User: How does this nanobody sit on its target, NADH dehydrogenase subunit E from Alphaproteobacteria?

Target: MRFIVIAITGLSLMAAPAMAKPPLREVAVIDDALLDLGIADRIRKTCPTISARMLKAVSYVWDLKAQARALGYSEAEIEAYVDSEAEKDRMRARGRAFFKAKGVDTSDPQSYCALGRAEIQKSSRIGSLLKAK

Starting nanobody: QLQLVESGGGLVQAGGSLRLSCTASGFSGPMGWFRQGPGKEREFVASISGFGGRTYYADSVKGRFTISRDNAKNTLYLQMNSLKSEDTAVYYCAALVFPSGGYYDDEDAYDYWGKGTRVTVSS

Predicted complex (target, then binder):
């Protein structure tokens, strides 16, 4: 009984496409962290009874930059992400969507206070950057 | 508490140069220079980002002023060349903690301010 069928499957010489790093706006861990910082900033500037934890905010920004560098992004790539007018406009739109989803009345500073107190009470990332006066 | 201390102000002849310094202990985020002339509102002069060092200038100072920083010395600089009498002002150093929230030419985006250094440009 003689049976040898060696199917030599041809090696598929598919060159893997060179995968560029995604732009930072597509890196959810970074983009969501920056959004939370922007939300905290809007709350502390709008609500007269909530202040920012400034030293925590400085540390938070340093940690976010360090995390982006650890993911392989250069200083120039981080600057382009944080500083461009298009990325700032996109981040502002994300912030507006968050406030709308939370039922914030943007014409009423006190609705920002209610949100800010809720974030502090539940110890969210946003709330960790804030304190009630 | 972040402290900003300006220095290098003084009296200078029109067409002269001056270099302002601002020490900012341990801060590497965005920083800027603002100025307030006699009887005027405070206005933007120049800023530098904290990440890649990208710079921004008011139109009135472009080509004459240069903002820079030395992170090893924790020092922000403003090199002022071709000074005019209109440049007479108190110059303020400022630091921006929340980079996602504002534009670098908006004084309301800045959280820490120095006490200022006076620059007088005589004719």
């Amino acid at each position: 009984m003689r049976f040898i069928v060696i199917a030599i499957t041809g090696l598929s010489l598919m060159a893997a496409p060179a995968m560029a790093k995604p732009p930072l706006r597509e890196v959810a861990v970074i983009d969501d962290a920056l959004l939370d910082l922007g939300i905290a900033d809007r709350i502390r500037k709008t609500c007269p009874t909530i202040s920012a934890r400034m030293l925590k905010a400085v540390s938070y920004v340093w940690d976010l930059k360090a995390q982006a560098r650890a993911l392989g992004y250069s200083e120039a790539e981080i600057e382009a992400y944080v500083d461009s007018e298009a990325e700032k406009d996109r981040m502002r739109a994300r912030g507006r969507a968050f406030f709308k989803a939370k039922g914030v009345d943007t014409s009423d500073p006190q609705s920002y206070c209610a949100l800010g107190r809720a974030e502090i009470q539940k110890s969210s990332r946003i709330g960790s950057l804030l304190k009630a006066k | 508490q972040l402290q900003l201390v300006e220095s290098g102000g003084g009296l200078v002849q029109a067409g002269g140069s001056l270099r302002l310094s601002c020490t900012a202990s341990g801060f590497s985020g965005p920083m800027g220079w603002f100025r307030q002339g006699p009887g005027k509102e405070r206005e933007f002069v120049a800023s530098i980002s904290g990440f890649g060092g990208r710079t921004y200038y008011a139109d009135s100072v472009k080509g004459r002023f240069t903002i820079s920083r030395d992170n090893a010395k924790n020092t922000l600089y403003l090199q002022m060349n071709s000074l005019k009498s209109e440049d007479t002002a108190v110059y303020y150093c400022a630091a921006l903690v929340f980079p996602s929230g504002g534009y670098y030419d908006d004084e309301d985006a800045y959280d820490y301010w120095g006490k200022g250094t006076r620059v007088t440009v005589s004719s």

Advisor: The binder's Val97 and Phe98 rest against target Met54 and Ala57, while its loop from Ser49 to Arg54 gathers around target Glu79. Binder Asp111 forms a salt bridge with target Arg44. Numbering is sequential along each chain, not by an antibody scheme. All structures and binding effects here are computed, not measured. Each mutant is compared with the reference, the best design so far.

User: What does G50Q do?

Advisor: Predicted binding is greatly improved, making this mutant the reference. Gly50 only grazes target Lys65, whereas glutamine packs against it and forms a hydrogen bond. The neighbouring binder backbone also gains hydrogen bonds to target Glu79, so a side chain here may both fill space and settle the loop.

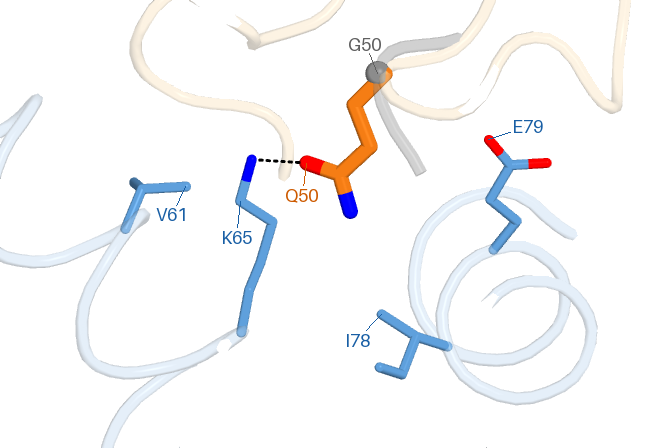
G50Q, with the old side chain gray, the new one orange, and target Val61, Lys65, Ile78 and Glu79 blue. Throughout, dashed lines are the polar contacts of just the one model drawn; the text follows the consensus of the predictions, so the two can differ.

User: And D108R?

Advisor: Predicted binding is essentially unchanged, so the reference stays. Arginine loses Asp108's backbone hydrogen bond to target Lys45, suggesting that this bond contributes little.

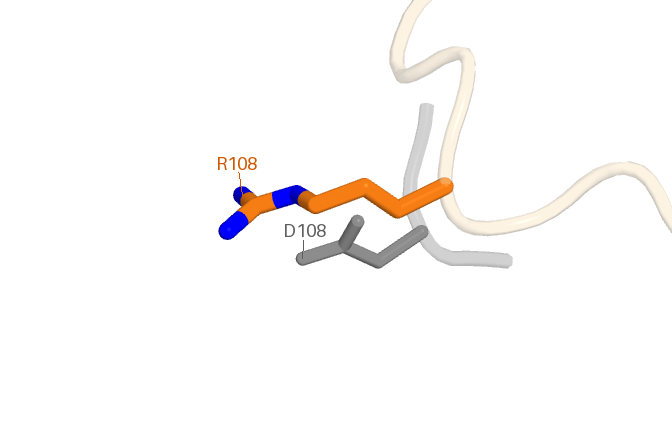
D108R, with no target residue near enough to draw.

User: What about V97T/F98T/Y103R?

Advisor: It ranks far worse, and cannot be reliably placed on the target. In the reference, Val97 and Phe98 cover the hydrophobic patch around target Met54, and Tyr103 hydrogen-bonds to target Glu85 and Arg92. Small polar threonines probably suit that patch poorly, though the substitutions' effects cannot be separated.

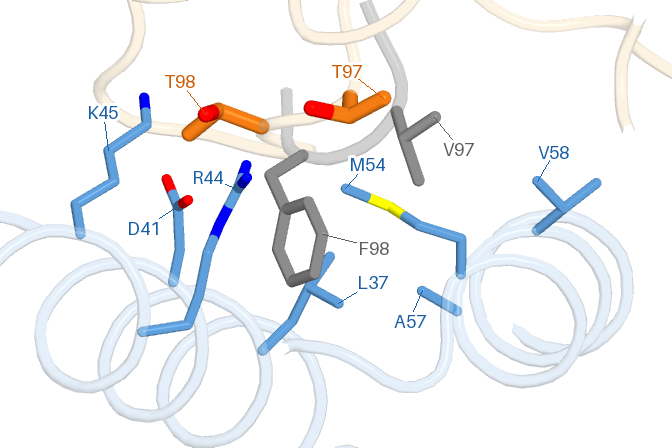
V97T and F98T laid onto the reference pose, near target Leu37, Arg44, Met54, Ala57 and Val58.

User: How does D108Q fare?

Advisor: It scores about level with the reference and is not kept. Glutamine retains the hydrogen bond to target Lys45, which uses the binder's backbone and needs no acidic side chain.

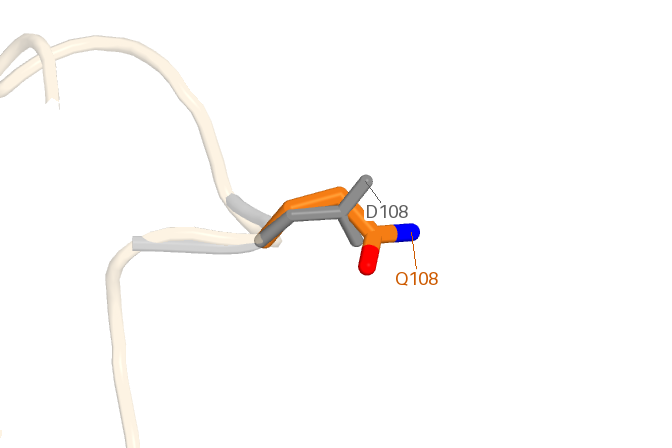
D108Q, with no target residue in drawing range.

User: What happens with F51P/G52A/R54G?

Advisor: Predicted binding is sharply reduced. Phe51's packing against target Glu75, Ile78 and Glu79 fades, positions 51 and 52 lose their backbone hydrogen bonds to Glu79, and Gly54 gives up arginine's contact with target Asp83. Proline lacks a backbone NH to donate, which may explain part of the loss.

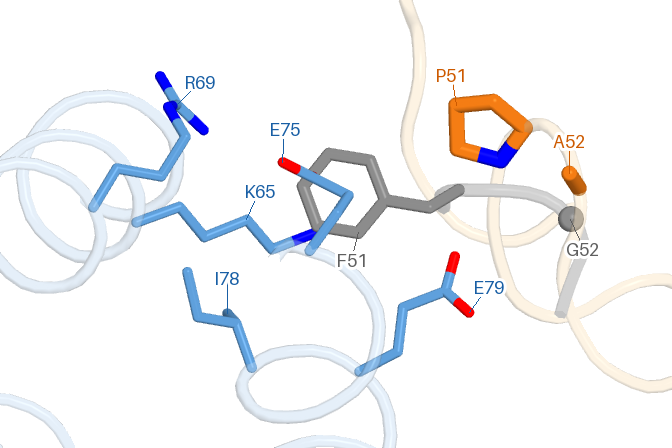
F51P and G52A beside target Lys65, Glu75, Ile78 and Glu79.

User: And Q50L/F51I/V97S?

Advisor: This is expected to be a much weaker binder, with no dependable pose. It removes the amide bonded to target Lys65, the ring against target Ile78 and the valine on target Met54. Any of these could be responsible.

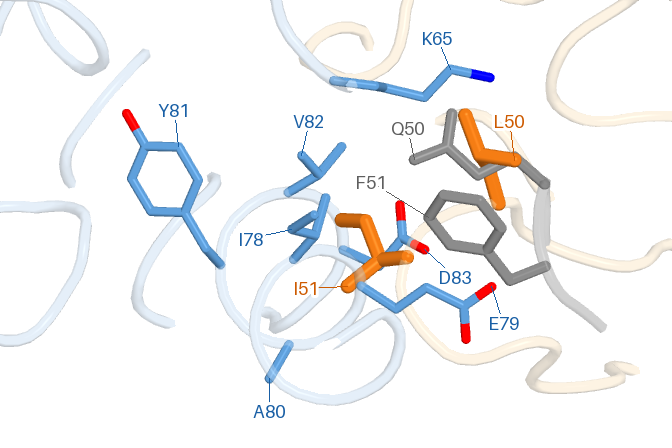
Q50L and F51I laid onto the reference pose, near target Lys65, Ile78, Glu79 and Val82.

User: What about F98T/Y104S?

Advisor: It scores far below the reference, and its placement is uncertain. Phe98 spans target Leu37, Asp41, Arg44, Ala52, Met54 and Ala57, while Tyr104 hydrogen-bonds to target Asp83. The short replacements probably cannot match that reach.

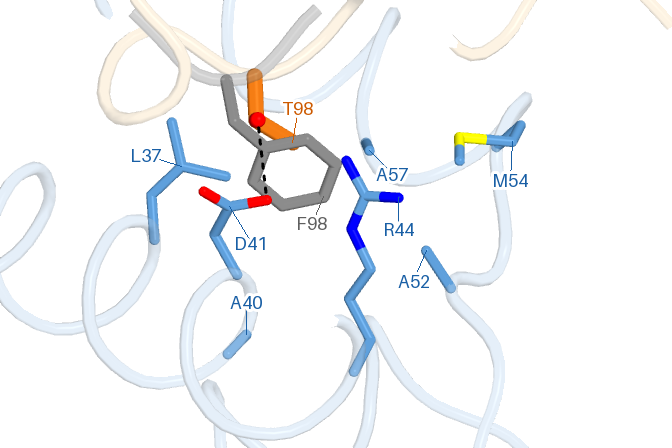
F98T among target Leu37, Asp41, Arg44, Met54 and Ala57.

User: And F98H alone?

Advisor: It ranks far worse, again without a trustworthy pose. This isolates binder position 98: histidine keeps a ring but is smaller and more polar, so the site between target Leu37 and Met54 appears to need hydrophobic bulk.

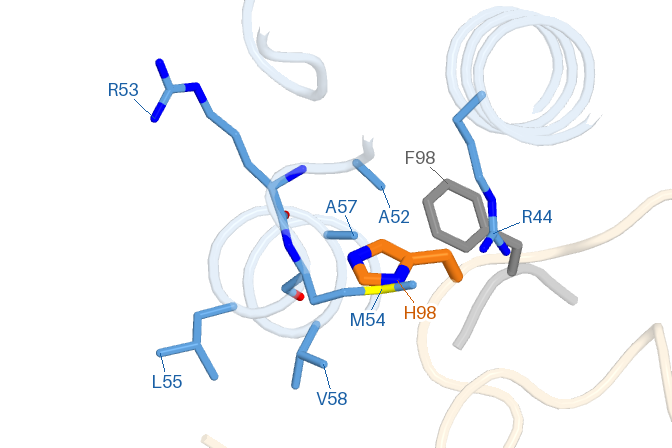
F98H laid onto the reference pose, near target Arg44, Ala52, Met54 and Ala57.

User: What does Q50E/G53N/S100Y do?

Advisor: It underperforms in silico. Glu50 forms a salt bridge with target Lys65, Asn53 hydrogen-bonds to target Glu79, and Tyr100 replaces serine's glancing contacts with packing on target Leu34, Val82 and Met91. However, binder Gly101 loses its bond to target Arg92, and Phe51 leaves target Ile78. The rearrangement may cost more than the new contacts return.

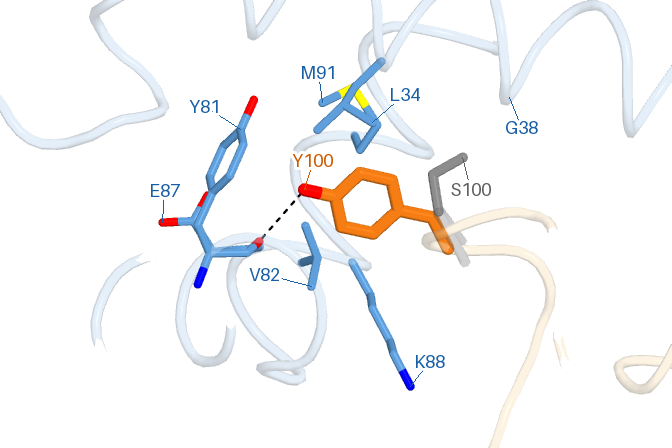
S100Y among target Leu34, Tyr81, Val82, Lys88 and Met91.

User: How about F51K/Y56N/F98Y?

Advisor: Predicted binding is reduced. Lys51 keeps the backbone bond to target Glu79 but loses Ile78, Tyr98 no longer contacts target Ala52, and Asn56 drops a marginal contact with target Asp83. Added polarity at either phenylalanine position is a plausible cause.

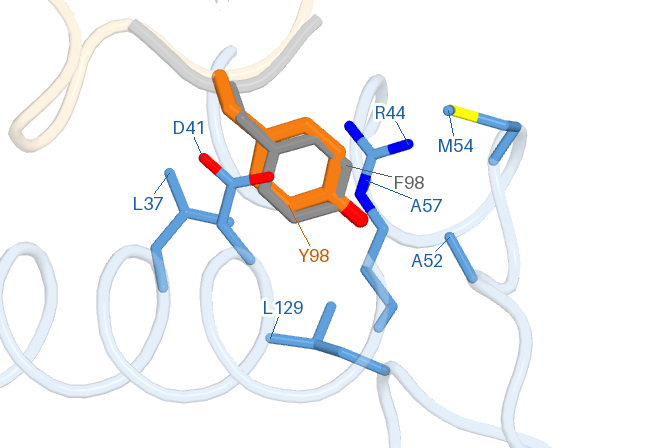
F98Y among target Leu37, Arg44, Ala52, Met54 and Ala57.

User: And S49H/Y112L?

Advisor: It scores below the reference. His49 adds a hydrogen bond to target Asp83, but binder Gly52 and Gly53 lose their backbone bonds to target Glu79, perhaps because histidine crowds the loop. Leu112 rests on target Met54 as tyrosine does.

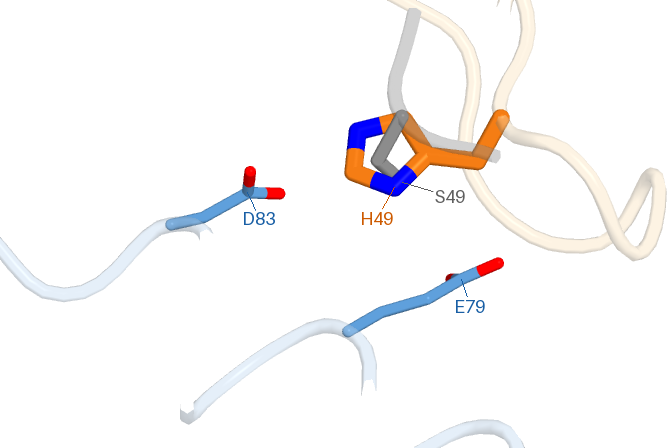
S49H beside target Glu79 and Asp83.

User: What happens with P30T/G53N/L96R?

Advisor: It ranks better and becomes the reference. Asn53 keeps glycine's backbone bond to target Glu79, adds a side-chain bond to it, and packs against target Ala76. Binder positions 30 and 96 previously lack steady contacts; now Thr30 brushes target Asp83, and Arg96 sits near target Lys88, a potentially repulsive pairing. Asn53 offers the clearest chemical rationale, but no mutant isolates it.

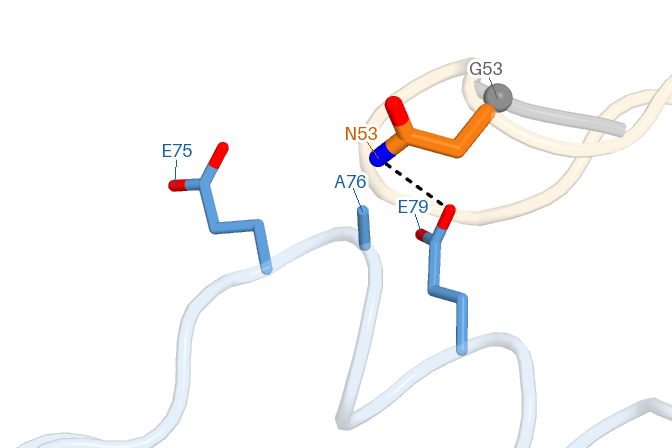
G53N beside target Glu75, Ala76 and Glu79.

User: What about V97G?

Advisor: Predicted binding is greatly reduced. Valine nestles against target Met54, Ala57 and Val58, a surface glycine hardly reaches. The pose shifts and binder Ser49 loses target Glu79, suggesting that valine helps position the whole nanobody.

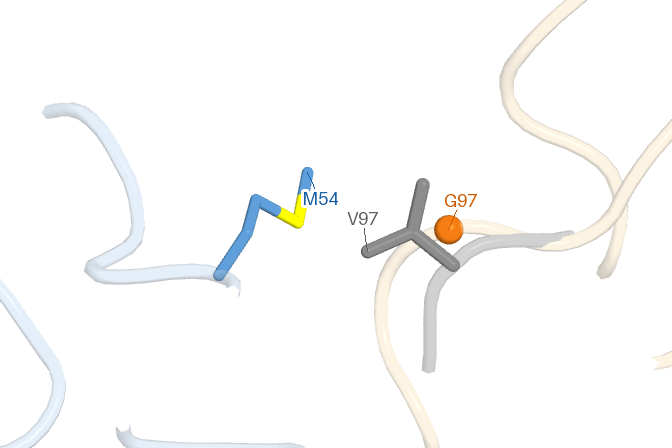
V97G near target Met54, with the old binder laid onto the new pose.

User: And G52S?

Advisor: This mutant is expected to be a weaker binder. Gly52 only skims target Glu79, and serine gains packing on target Glu75, but binder Gln50 loses its bond to target Lys65 and Ser28 leaves target Trp62. Glycine may permit a loop shape that serine disfavors.

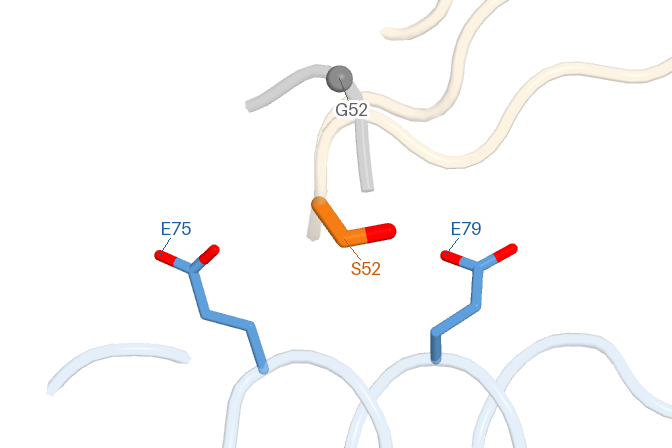
G52S near target Glu75 and Glu79, with the old binder laid onto the new pose.

User: How does Q50L/D108S fare?

Advisor: It outperforms the reference in silico and replaces it. Leu50 trades glutamine's hydrogen bond to target Lys65 for packing on target Trp62, keeping its backbone bond to Glu79. Ser108 loses the bond to target Lys45. Since other substitutions at 108 are neutral, leucine's hydrophobic contact is the likelier contributor, though it is not tested alone.

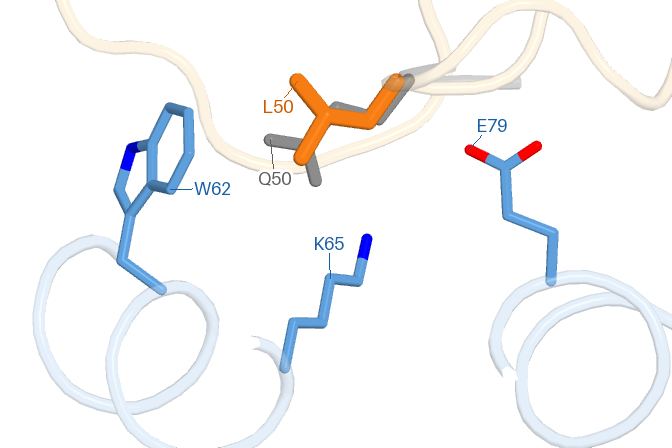
Q50L beside target Trp62, Lys65 and Glu79.

User: What does F51N do?

Advisor: It ranks far worse. Asparagine still contacts target Glu75 and Glu79 but loses phenylalanine's packing on Arg69, and binder Asn53 loses its hydrogen bonds to target Glu79. The ring may brace the loop around that glutamate.

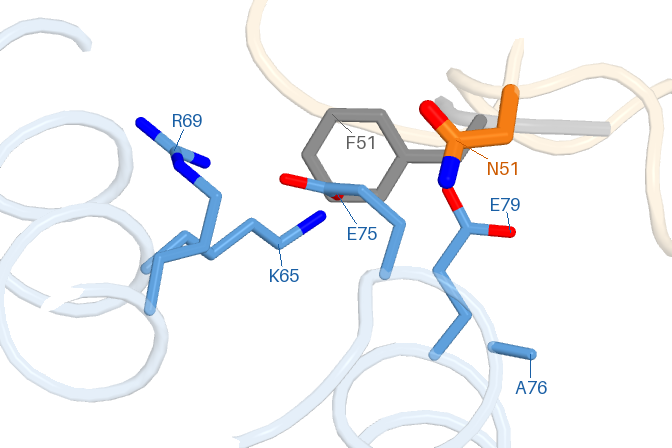
F51N among target Lys65, Arg69, Glu75 and Glu79.

User: Which design is best overall, and what does this target want?

Advisor: The best carries P30T/G50L/G53N/L96R/D108S relative to the start. It ranks far better than the starting design, with a confidently predicted interface.

Final nanobody: QLQLVESGGGLVQAGGSLRLSCTASGFSGTMGWFRQGPGKEREFVASISLFGNRTYYADSVKGRFTISRDNAKNTLYLQMNSLKSEDTAVYYCAARVFPSGGYYDDESAYDYWGKGTRVTVSS

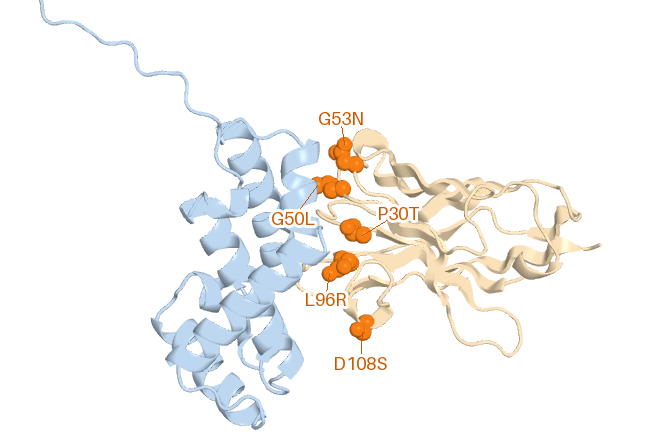
The final complex, with the target pale blue, the binder pale orange and side chains that differ from the start as orange spheres.

The predictions favor two anchors. One is hydrophobic, with binder Val97 and Phe98 covering the patch around target Met54 and Ala57. The other is the binder loop that hydrogen-bonds to target Glu79, which does best with a small Ser49, aromatic Phe51 and flexible Gly52. Position 50 prefers a substantial uncharged side chain, glutamine reaching target Lys65 or leucine reaching Trp62. Support for Ser49, Leu50 and Asn53 comes only from combined substitutions, while binder position 108 tolerates varied charge.

The predictions argue against shrinking Val97, making Phe51 or Phe98 polar, and adding contacts at the expense of the loop's hold on target Glu79.